Mutational analysis of an antibody Fv against gas vesicle protein F

A loop phenylalanine, with an aspartate two positions away on either side, marks the site examined here on gas vesicle protein F (GvpF) of Haloferax mediterranei. The binder is an antibody Fv. All structures and binding changes are computed predictions, not laboratory measurements.

Target sequence: MSDNLYTYGVIEQEDIELEIDGVAGAERVYTVDYRTLSAVVSDIDTTDPERTDEDVQVHNTVLQHVLEYDGGRTVVPMSFGMAFKNGRTLKGVMRGARRALRSALNDIEGTVELGVKIITSSEGGVSHDAIRADIGDRLSELSINETENDLFSDRLVVNKSYLVARDRRDDFDAAIDTIEEEYGDELTVQYTGPWAPYNFVDIHIGADQQRGR

Starting Fv: VH: EVQLVESGGGLVKPGGSLRLSCAASGFTFSSYAMSWVRQTPEKRLEWVATISSGGSYTYFPDSVQGRFTISRDNAKNSLYLQMNSLRAEDTAVYYCARQKTYEFWSGYRAFDIWGQGTTVTVSS VL: DIVMTQTPLSLSVTPGQPASISCKSSQRLYHHYGENYLNWYLQKPGQSPQLLIYYVSNRFSGVPDRFSGSGSGTDFTLKISRVEAEDVGVYYCMQGIHLPYTFGGGTKVEIK

Structure prediction before any mutation:
Amino acid sequence: MSDNLYTYGVIEQEDIELEIDGVAGAERVYTVDYRTLSAVVSDIDTTDPERTDEDVQVHNTVLQHVLEYDGGRTVVPMSFGMAFKNGRTLKGVMRGARRALRSALNDIEGTVELGVKIITSSEGGVSHDAIRADIGDRLSELSINETENDLFSDRLVVNKSYLVARDRRDDFDAAIDTIEEEYGDELTVQYTGPWAPYNFVDIHIGADQQRGR
Amino acid sequence: EVQLVESGGGLVKPGGSLRLSCAASGFTFSSYAMSWVRQTPEKRLEWVATISSGGSYTYFPDSVQGRFTISRDNAKNSLYLQMNSLRAEDTAVYYCARQKTYEFWSGYRAFDIWGQGTTVTVSS
Amino acid sequence: DIVMTQTPLSLSVTPGQPASISCKSSQRLYHHYGENYLNWYLQKPGQSPQLLIYYVSNRFSGVPDRFSGSGSGTDFTLKISRVEAEDVGVYYCMQGIHLPYTFGGGTKVEIK
């Protein structure tokens, strides 16, 4: 049995054990406690896991499952590839990051992240500003916070992540449905989530503190 | 048109204090983490401070930790840098910079919009 | 701290000719999807820096396709396939994953 631990994210202290697929072929996801925090982990045979598209998807699937499992919880997600030699090393990193992790958990408590991309069928810049303003006002009122992501195409007029309270999620869903109905074939809406609020926390500390990388 | 405009630079003696401001326009300021980056007289670029979009987190390199404070007022679309106990090596052009948002789980940081800069000179 | 070392310190290039700038990190830069968190900036004379390339190889909005980035691990390269007069300035690489964020020392590109 390897002592190495692959880390997906951090939650309020809670004992969780799940028999689900994990990174690098892991078959179990569980928690390691440090004070009032728990790291969500799997066993792994290396501290430098290979980054593949498949395992990145597995990492995200584990986070999404933990986010929603057994009534849901607040999850501070970690970047792919954070693996530690043993529980002692992991707890040392959590100790060094304790204040930042606690602050992040408090900031995103009871929330999920939802992604929205709006792609127009038209090529007009002026109509883009009007659509952006209309949709922005409607969705921002239903969210706690939002971030803009890259607009990498002239047809991509909204690319935002929204921080939404769990009890407002049905209202947000309904707003998306209403937008789709009102604009019809003028827009394509790509609506994703729920995700752990990755865009609403600054999680750099694991990479700086990881032994050997 | 996205814009960042710095102000508050000037000449100050070692040990003094100075407060820089950055006015943002043309984008939803509260959606972005913001940073200060300085350029020394030798043209080296140095990251100075970052604050999260809601203001909950601040980060500094060791060279300014404990001397500089970063803050924001999202209602006024403004970013601030309070610089205390200034030293000659703090002499630089200070840029306000907008950070690209993370893609999920990447931890990635890049500065996609920069202001014009404001000059701070620390000299006796 | 991760040291970012750029070479050369300066380039003098005939218009229309290619240019290549190297950036080496003191540690490997791991990231999701096999991309490294390595950015390139251009500071034209009298201007503030502007983002050119992010995630090693992704051109920022409005950047011409004559600019390309590549590399992995510790070794990264910015190439300009045909240098134009407007490309004059100082190019900086930056790593944006490990605190503190660090920049290379810059490469000045001039036209002969």
């Amino acid at each position: 049995m390897s002592d190495n631990l692959y880390t997906y994210g951090v939650i309020e202290q809670e004992d969780i054990e799940l028999e689900i697929d994990g990174v690098a072929g892991a078959e179990r996801v569980y928690t390691v406690d440090y004070r009032t925090l728990s790291a969500v982990v799997s066993d792994i045979d290396t501290t430098d896991p290979e980054r593949t598209d498949e395992d990145v998807q597995v990492h995200n699937t584990v986070l999404q499952h933990v986010l929603e499992y057994d009534g849901g919880r607040t999850v501070v997600p970690m970047s792919f590839g954070m693996a530690f030699k043993n529980g002692r090393t992991l707890k040392g990193v959590m100790r060094g990051a304790r204040r930042a992790l606690r602050s992040a958990l408090n900031d995103i408590e009871g929330t999920v992240e939802l992604g929205v991309k709006i792609i127009t069928s038209s090529e007009g810049g002026v109509s883009h500003d009007a659509i952006r303003a209309d949709i922005g006002d409607r969705l921002s009122e239903l969210s706690i916070n939002e971030t803009e992501n890259d607009l990498f195409s002239d047809r991509l007029v909204v690319n935002k992540s929204y921080l939404v309270a769990r009890d407002r999620r049905d209202d947000f869903d309904a707003a998306i449905d209403t937008i789709e109905e009102e604009y019809g074939d003028e827009l394509t809406v790509q609506y994703t989530g729920p995700w752990a609020p990755y865009n609403f926390v600054d999680i750099h500390i694991g990479a700086d503190q990881q032994r050997g990388r | 048109e996205v814009q960042l405009v710095e102000s508050g630079g000037g000449l100050v003696k070692p040990g003094g204090s100075l407060r820089l401001s950055c006015a943002a326009s043309g984008f939803t300021f509260s959606s972005y983490a913001m940073s200060w980056v300085r350029q020394t007289p030798e043209k080296r670029l140095e990251w100075v401070a970052t604050i999260s979009s809601g203001g909950s987190y601040t980060y500094f390199p060791d060279s300014v930790q404990g001397r500089f404070t970063i803050s924001r007022d999202n209602a006024k679309n403004s970013l601030y840098l309070q610089m205390n106990s200034l030293r000659a090596e703090d002499t630089a052009v200070y840029y306000c910079a907008r950070q690209k948002t993370y893609e999920f789980w990447s931890g990635y940081r890049a500065f996609d919009i920069w202001g014009q800069g404001t000059t701070v000179t620390v000299s006796s | 701290d991760i040291v970012m070392t750029q070479t050369p310190l300066s380039l003098s290039v005939t218009p229309g000719q290619p240019a290549s700038i190297s950036c080496k990190s003191s540690q490997r830069l791991y990231h999701h999807y096999g991309e490294n968190y390595l950015n390139w900036y251009l500071q034209k004379p009298g201007q503030s820096p502007q983002l050119l390339i992010y995630y090693v190889s992704n051109r920022f909005s409005g950047v011409p396709d004559r600019f390309s980035g590549s590399g992995s691990g510790t070794d990264f390269t910015l190439k300009i396939s045909r240098v134009e007069a407007e490309d004059v300035g100082v190019y900086y690489c930056m790593q944006g994953i490990h605190l503190p964020y660090t920049f290379g020392g810059g490469t000045k590109v001039e036209i002969k």

Binder residues carry the prefix H: for the heavy chain or L: for the light chain, and target residues carry none. Numbering is sequential along each chain. Each step mutates the working design, the best so far, and is compared with it. The starting Fv has no reliably predicted position on the target.

Step 1. H:S31→Y/H:F104→I/L:Y30→L is predicted to leave binding as poor as before. An aromatic ring is added to CDR-H1, while rings in CDR-H3 and CDR-L1 give way to aliphatic side chains. Neither design docks convincingly, so no contacts can be assigned, and the starting Fv remains the working design.

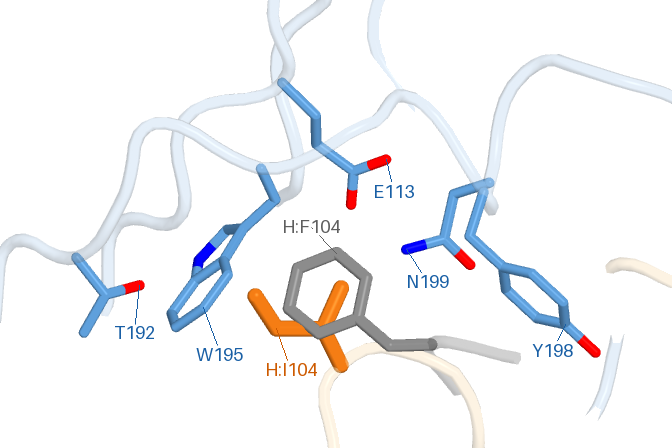
H:F104→I with target E113, T192, W195, Y198 and N199, showing the old side chain in gray, the new one in orange and the target's residues in blue. Here and below, any dashes link polar atoms that lie close in one sampled model; a bond that most other predictions lack is treated as absent in the text.

Step 2. With H:Q99→H/H:K100→T/H:W105→S, predicted binding is equally poor. CDR-H3 gains an imidazole and loses a positive charge and a large indole, but the placement of the Fv stays uncertain. The mutations are dropped.

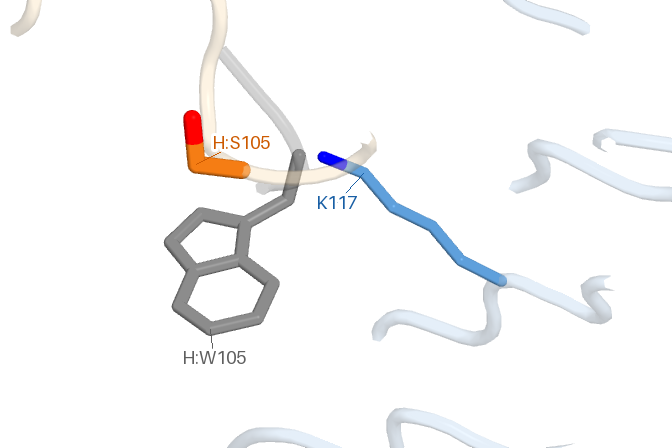
H:W105→S with target K117, the old binder overlaid on the new pose.

Step 3. H:E103→D/L:L99→R makes no appreciable difference to predicted binding. An acidic side chain in CDR-H3 shortens and a hydrophobic one in CDR-L3 becomes cationic, still without a dependable pose. Despite the near tie, this variant becomes the working design.

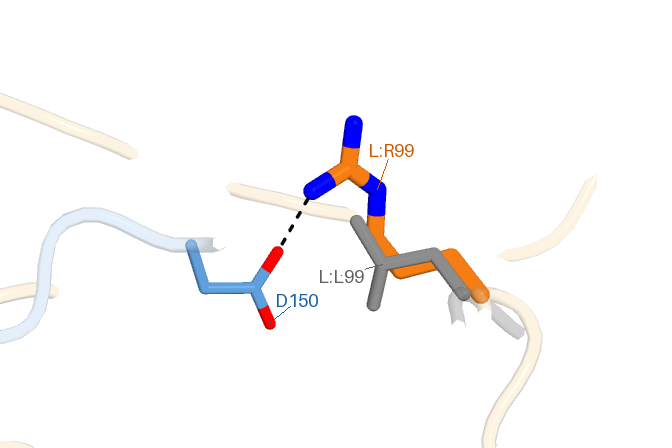
L:L99→R with target D150, the old binder overlaid on the new pose.

Step 4. L:Y101→N leaves predicted binding just as poor. A small amide replaces a phenol in CDR-L3, and without a settled interface the result says little about what the position needs. The tyrosine stays.

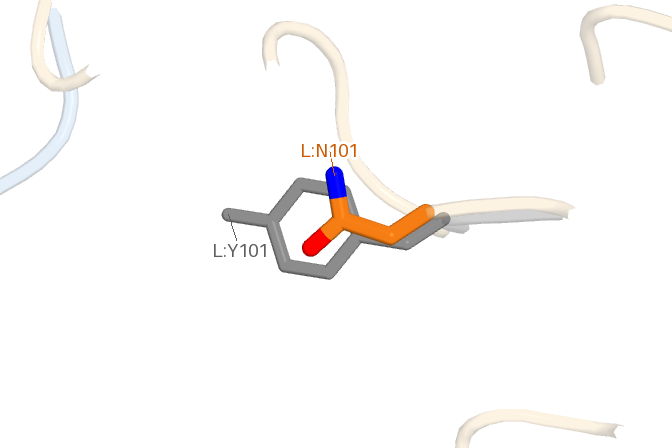
L:Y101→N, with the old binder overlaid on the new pose and no target residue near enough to draw.

Step 5. H:Q99→H/H:G107→D/L:N36→H is predicted to strengthen binding greatly, and the Fv now adopts a defined pose. In CDR-H3, H:H99 rests against F152, the loop phenylalanine, while H:D107 forms a salt bridge with K117 and a hydrogen bond to N159, both on target strands. In CDR-L1, L:H36 lies against R51 and hydrogen-bonds to it. Ring packing and charge pairing plausibly fix the orientation together, although no single mutation can be credited. All three are carried forward.

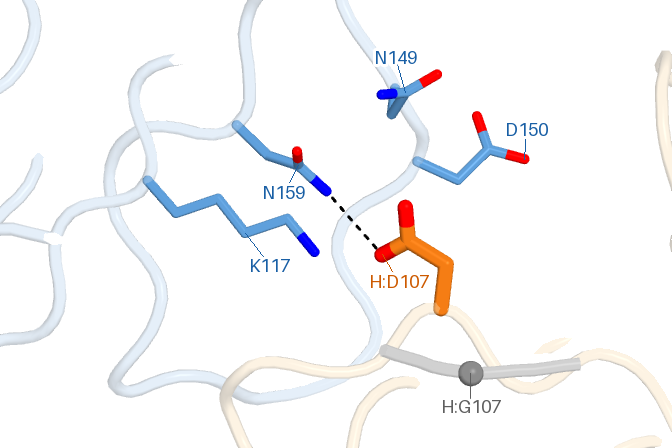
H:G107→D with target K117, N149, D150 and N159.

Step 6. H:S56→N/H:D107→S/L:Y30→I/L:H32→T is predicted to weaken binding. H:S107 touches F152 but gives up the aspartate's links to K117 and N159. In CDR-L1, L:T32 keeps a hydrogen bond to N199 without the histidine's packing against Y198 and N199. The other changes look milder: H:N56 preserves the CDR-H2 hydrogen bonds to D154, and L:I30 still meets Y198 while adding S79. The lost charge pair and reduced packing are likely costs, and the set is discarded.

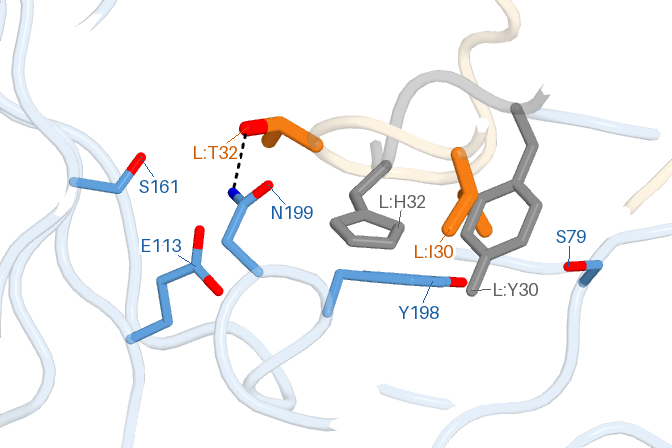
L:H32→T/L:Y30→I with target S79, E113, S161, Y198 and N199.

Step 7. H:S31→K/H:K100→T/L:H32→N/L:N58→K/L:I97→T is predicted to improve binding, and all five mutations are kept. In CDR-L2, L:N58 only grazes the helical residue D53, whereas the longer, cationic L:K58 forms a salt bridge with it. This is the most evident candidate for the gain, because L:N32 makes lighter contact than the histidine, brushing E113 and N199, and the other three positions have no lasting contact before or after. Elsewhere, L:H31 gains a hydrogen bond to N149, and H:D107 trades its bond to N159 for contact with F152.

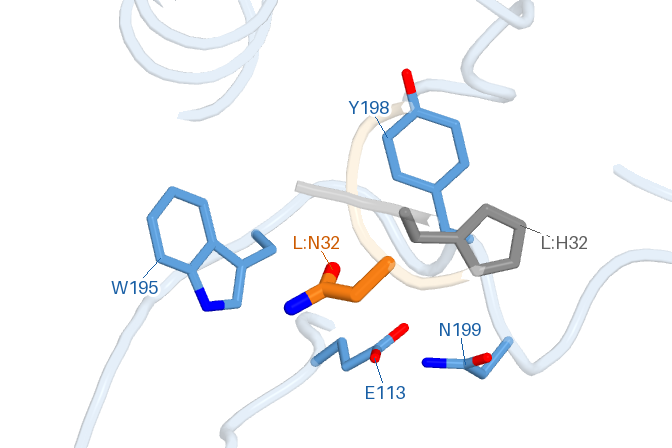
L:H32→N with target E113, W195, Y198 and N199.

Step 8. H:G54→L/H:G55→K/H:S56→Y/H:F104→Y is predicted to impair binding severely. In the working design, the Gly-Gly-Ser stretch of CDR-H2 holds D154 through backbone hydrogen bonds and the serine hydroxyl. H:L54 keeps its backbone bond, but H:K55 and H:Y56 lose theirs, and the hydroxyl bond goes too. New packing against E123, G124 and H128 does not compensate. In CDR-H3, H:Y104 gains a hydrogen bond to R155 and loses contact with S153. Bulky side chains probably distort a turn that suits the carboxylate, though the CDR-H3 change may contribute. None is retained.

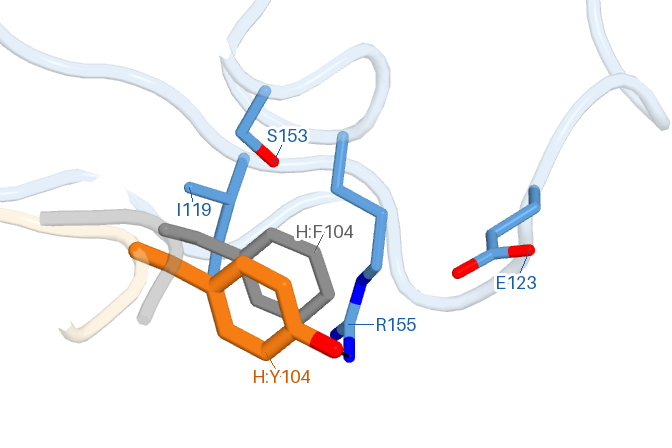
H:F104→Y with target I119, E123, S153 and R155.

Step 9. Predicted binding is essentially unchanged by H:T101→E/H:S106→K/L:H36→N. H:K106 reaches D53 to form a salt bridge that the serine lacks, but its neighbor H:W105 loses its hold on K117 and I119, so gain and loss may cancel. H:E101 stays clear of the target, and either residue at L:36 only skims R51. The working design stands.

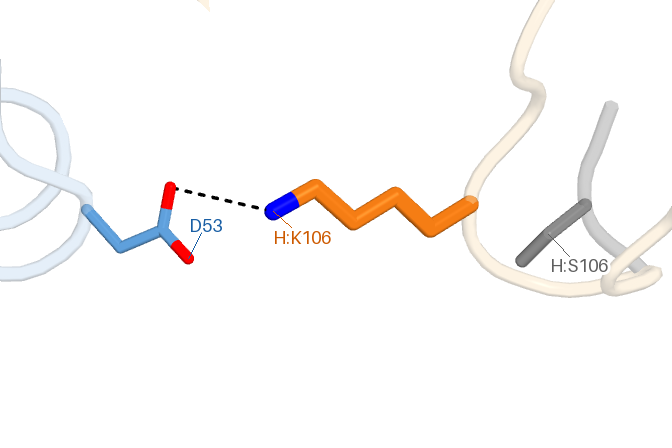
H:S106→K with target D53.

Step 10. H:A33→S/H:S56→R/L:R28→I/L:S57→T is predicted to weaken binding and is set aside. H:S33 in CDR-H1 adds a hydrogen bond to the F152 backbone, and L:T57 brushes R51. However, H:R56 reaches H128 at the expense of the serine's side-chain bond to D154, and L:I28 exchanges a hydrogen bond to the V201 backbone for packing against H204. L:G34 also loses its backbone bond to R51, and L:K24 approaches the like-charged R211. A looser grip on D154 would echo step 8, but it is only one of several possible causes.

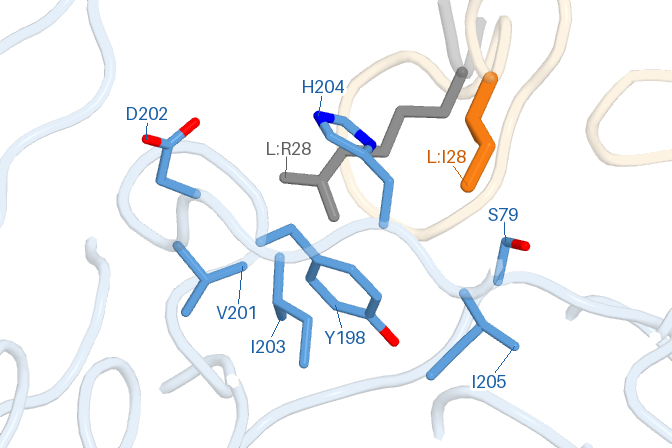
L:R28→I with target residues including S79, Y198, V201 and H204.

Step 11. H:T101→Y/H:I113→V/L:H36→N/L:Y55→H is predicted to improve binding slightly, giving a new working design. Neither CDR-H3 position engages the target before or after. L:N36 keeps a marginal contact with R51, while L:H55 loses the one made by the tyrosine. Nearby, L:Y33 gains a hydrogen bond to S161 but leaves Y198, and L:Y30 leaves S79. These contacts do not clearly explain the small gain.

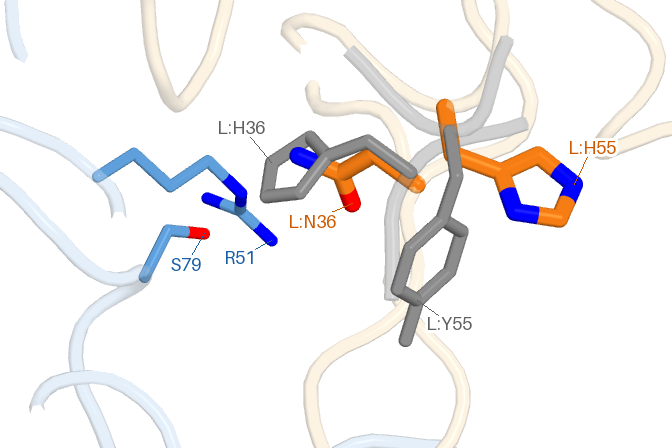
L:H36→N/L:Y55→H with target R51 and S79.

Step 12. H:S106→K/L:G34→N/L:H55→Y is predicted to strengthen binding, and the set is adopted. In CDR-L1, L:G34 offers only a backbone hydrogen bond to R51. L:N34 keeps it, adds bonds to H59, N60 and the F80 backbone, and lies against F80. An amide both donates and accepts hydrogen bonds, which probably suits this polar junction of helix and loop, although its effect is not isolated. The restored L:Y55 lightly touches R51 and D53, and H:K106, unlike in step 9, has no persistent partner. L:Y30 and L:Y33 regain S79 and Y198, respectively.

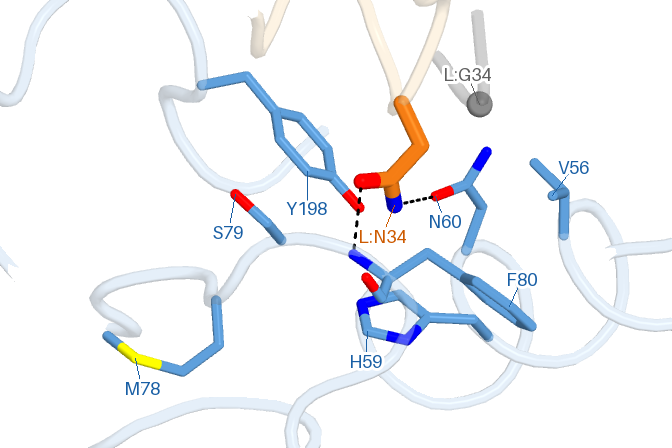
L:G34→N with target residues including H59, N60, S79 and F80.

Step 13. H:S35→H/L:R28→H/L:N32→S has little net effect on predicted binding. H:H35 in CDR-H1 just reaches F152, which the serine does not. L:H28 rests against H204 in place of the arginine's bond to the V201 backbone. L:N32, which by now hydrogen-bonds to S161 and N199, gives way to a serine bonded to E113 and N199. The changes may be neutral or may offset one another, and they are not kept.

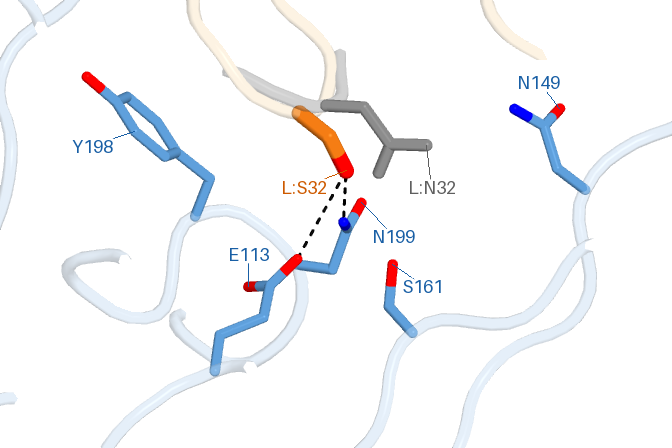
L:N32→S with target E113, N149, S161, Y198 and N199.

Step 14. H:Q65→K/L:N32→S is predicted to impair binding. Framework position H:65 has no stable target contact with either residue, and L:S32 retains the asparagine's partners, S161 and N199. The mutated sites thus offer no direct explanation, although H:Y57 separates from R132 and H:W105 loses a backbone bond to K117. The pair is rejected.

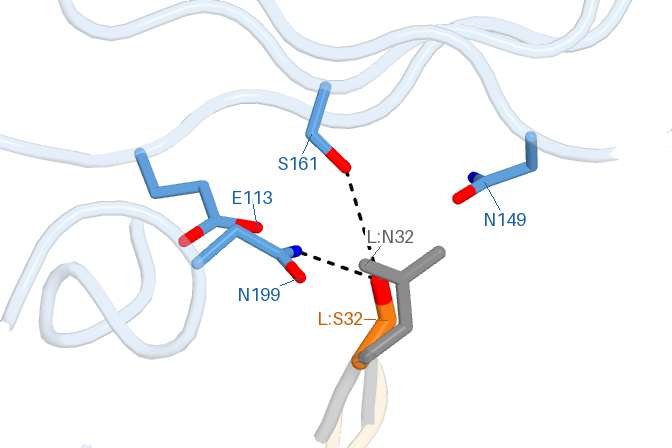
L:N32→S with target E113, N149, S161 and N199.

Step 15. With L:R28→Q, predicted binding stays about the same. The glutamine hydrogen-bonds to S79 and touches I205 instead of bonding to the V201 backbone. This CDR-L1 position therefore seems to need neither the positive charge nor that particular bond, perhaps because other partners are within reach. The working design keeps the arginine.

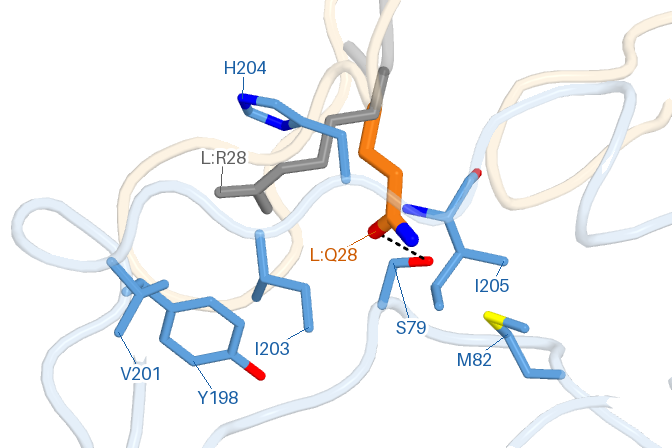
L:R28→Q with target residues including S79, V201, H204 and I205.

Step 16. L:N32→S alone is predicted to weaken binding, so the asparagine stays. Both side chains hydrogen-bond to S161 and N199, but with serine H:Y57 loses its bond to R132 and H:D107 leaves F152. The shorter side chain may require a small shift of the Fv to reach the same partners. This mutation could account for the loss in step 14, and the result suggests that the accompanying mutations in step 13 offset its cost.

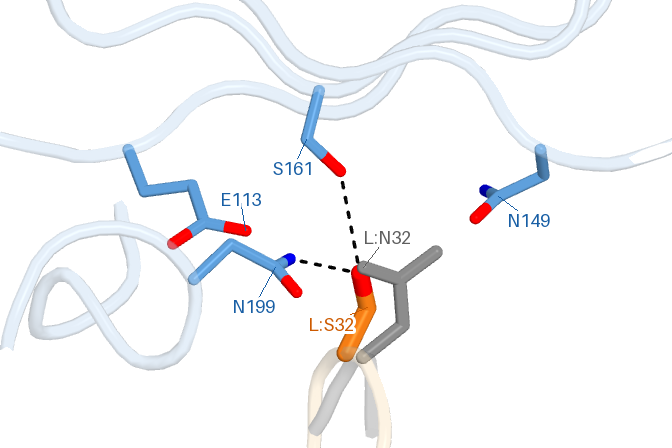
L:N32→S beside target E113, N149, S161 and N199.

Step 17. H:S35→H/H:Q65→K/H:D107→E is predicted to improve binding, and all three are retained. H:H35 again grazes F152, H:E107 touches it more lightly than the aspartate, and H:K65 stays off the target. The larger changes lie elsewhere in CDR-H3: H:Y102 settles against F152 and L156, and H:F104 takes over the backbone hydrogen bond to K117 from H:W105. L:H31 loses its bond to N149. The benefit may come indirectly from reseating CDR-H3 around F152, and it cannot be assigned to one mutation.

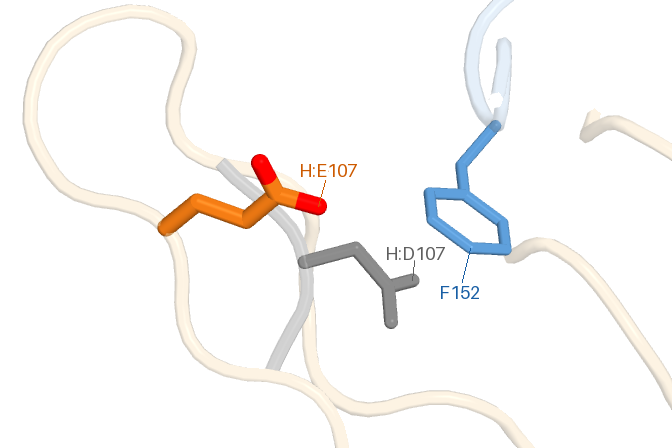
H:D107→E with target F152, the old binder overlaid on the new pose.

The design from step 17 is the best overall. It has a confidently modelled interface and is predicted to bind far better than the starting Fv.

Final Fv: VH: EVQLVESGGGLVKPGGSLRLSCAASGFTFSKYAMHWVRQTPEKRLEWVATISSGGSYTYFPDSVKGRFTISRDNAKNSLYLQMNSLRAEDTAVYYCARHTYYDFWKEYRAFDVWGQGTTVTVSS VL: DIVMTQTPLSLSVTPGQPASISCKSSQRLYHNYNENYLNWYLQKPGQSPQLLIYYVSKRFSGVPDRFSGSGSGTDFTLKISRVEAEDVGVYYCMQGTHRPYTFGGGTKVEIK

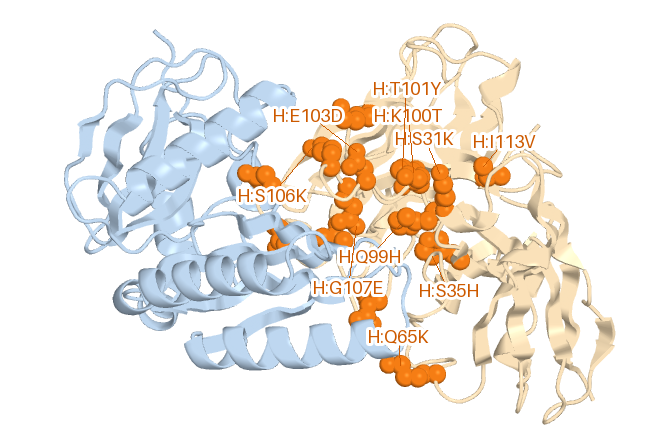
The whole final complex, with the target in pale blue, the binder in pale orange and side chains that differ from the start as orange spheres.

The predictions favor a binder that encloses the target loop from D150 to L156. F152 is surrounded by the small residues H:A33, H:T50 and H:S52, the rings of H:H99 and H:Y102, and H:R109, while the hydrophobic H:F104 covers I119, S153, R155 and L156. The flanking aspartates take different partners. D154 is held by the backbone and hydroxyls of the serine- and glycine-rich turn from H:S52 to H:S56. D150 pairs with the cations H:R109 and L:R99 and accepts a hydrogen bond from L:Y101. An acidic residue at H:107 accompanies every gain, although its early salt bridge to K117 does not persist.

On the light-chain side, the predictions favor tyrosines and amides in CDR-L1. L:Y30 lies against M78, S79 and Y198, and L:Y33 against E113 and W195, while L:N32 bonds to S161 and N199, and L:N34 to N60 and the F80 backbone. A lysine at L:58 complements D53, and L:28 tolerates glutamine. Most of these preferences are inferred from grouped mutations and modelled contacts. The changes to avoid are bulky side chains in the CDR-H2 turn, removal of the acid at H:107 and, on the most direct evidence, shortening L:N32 to serine.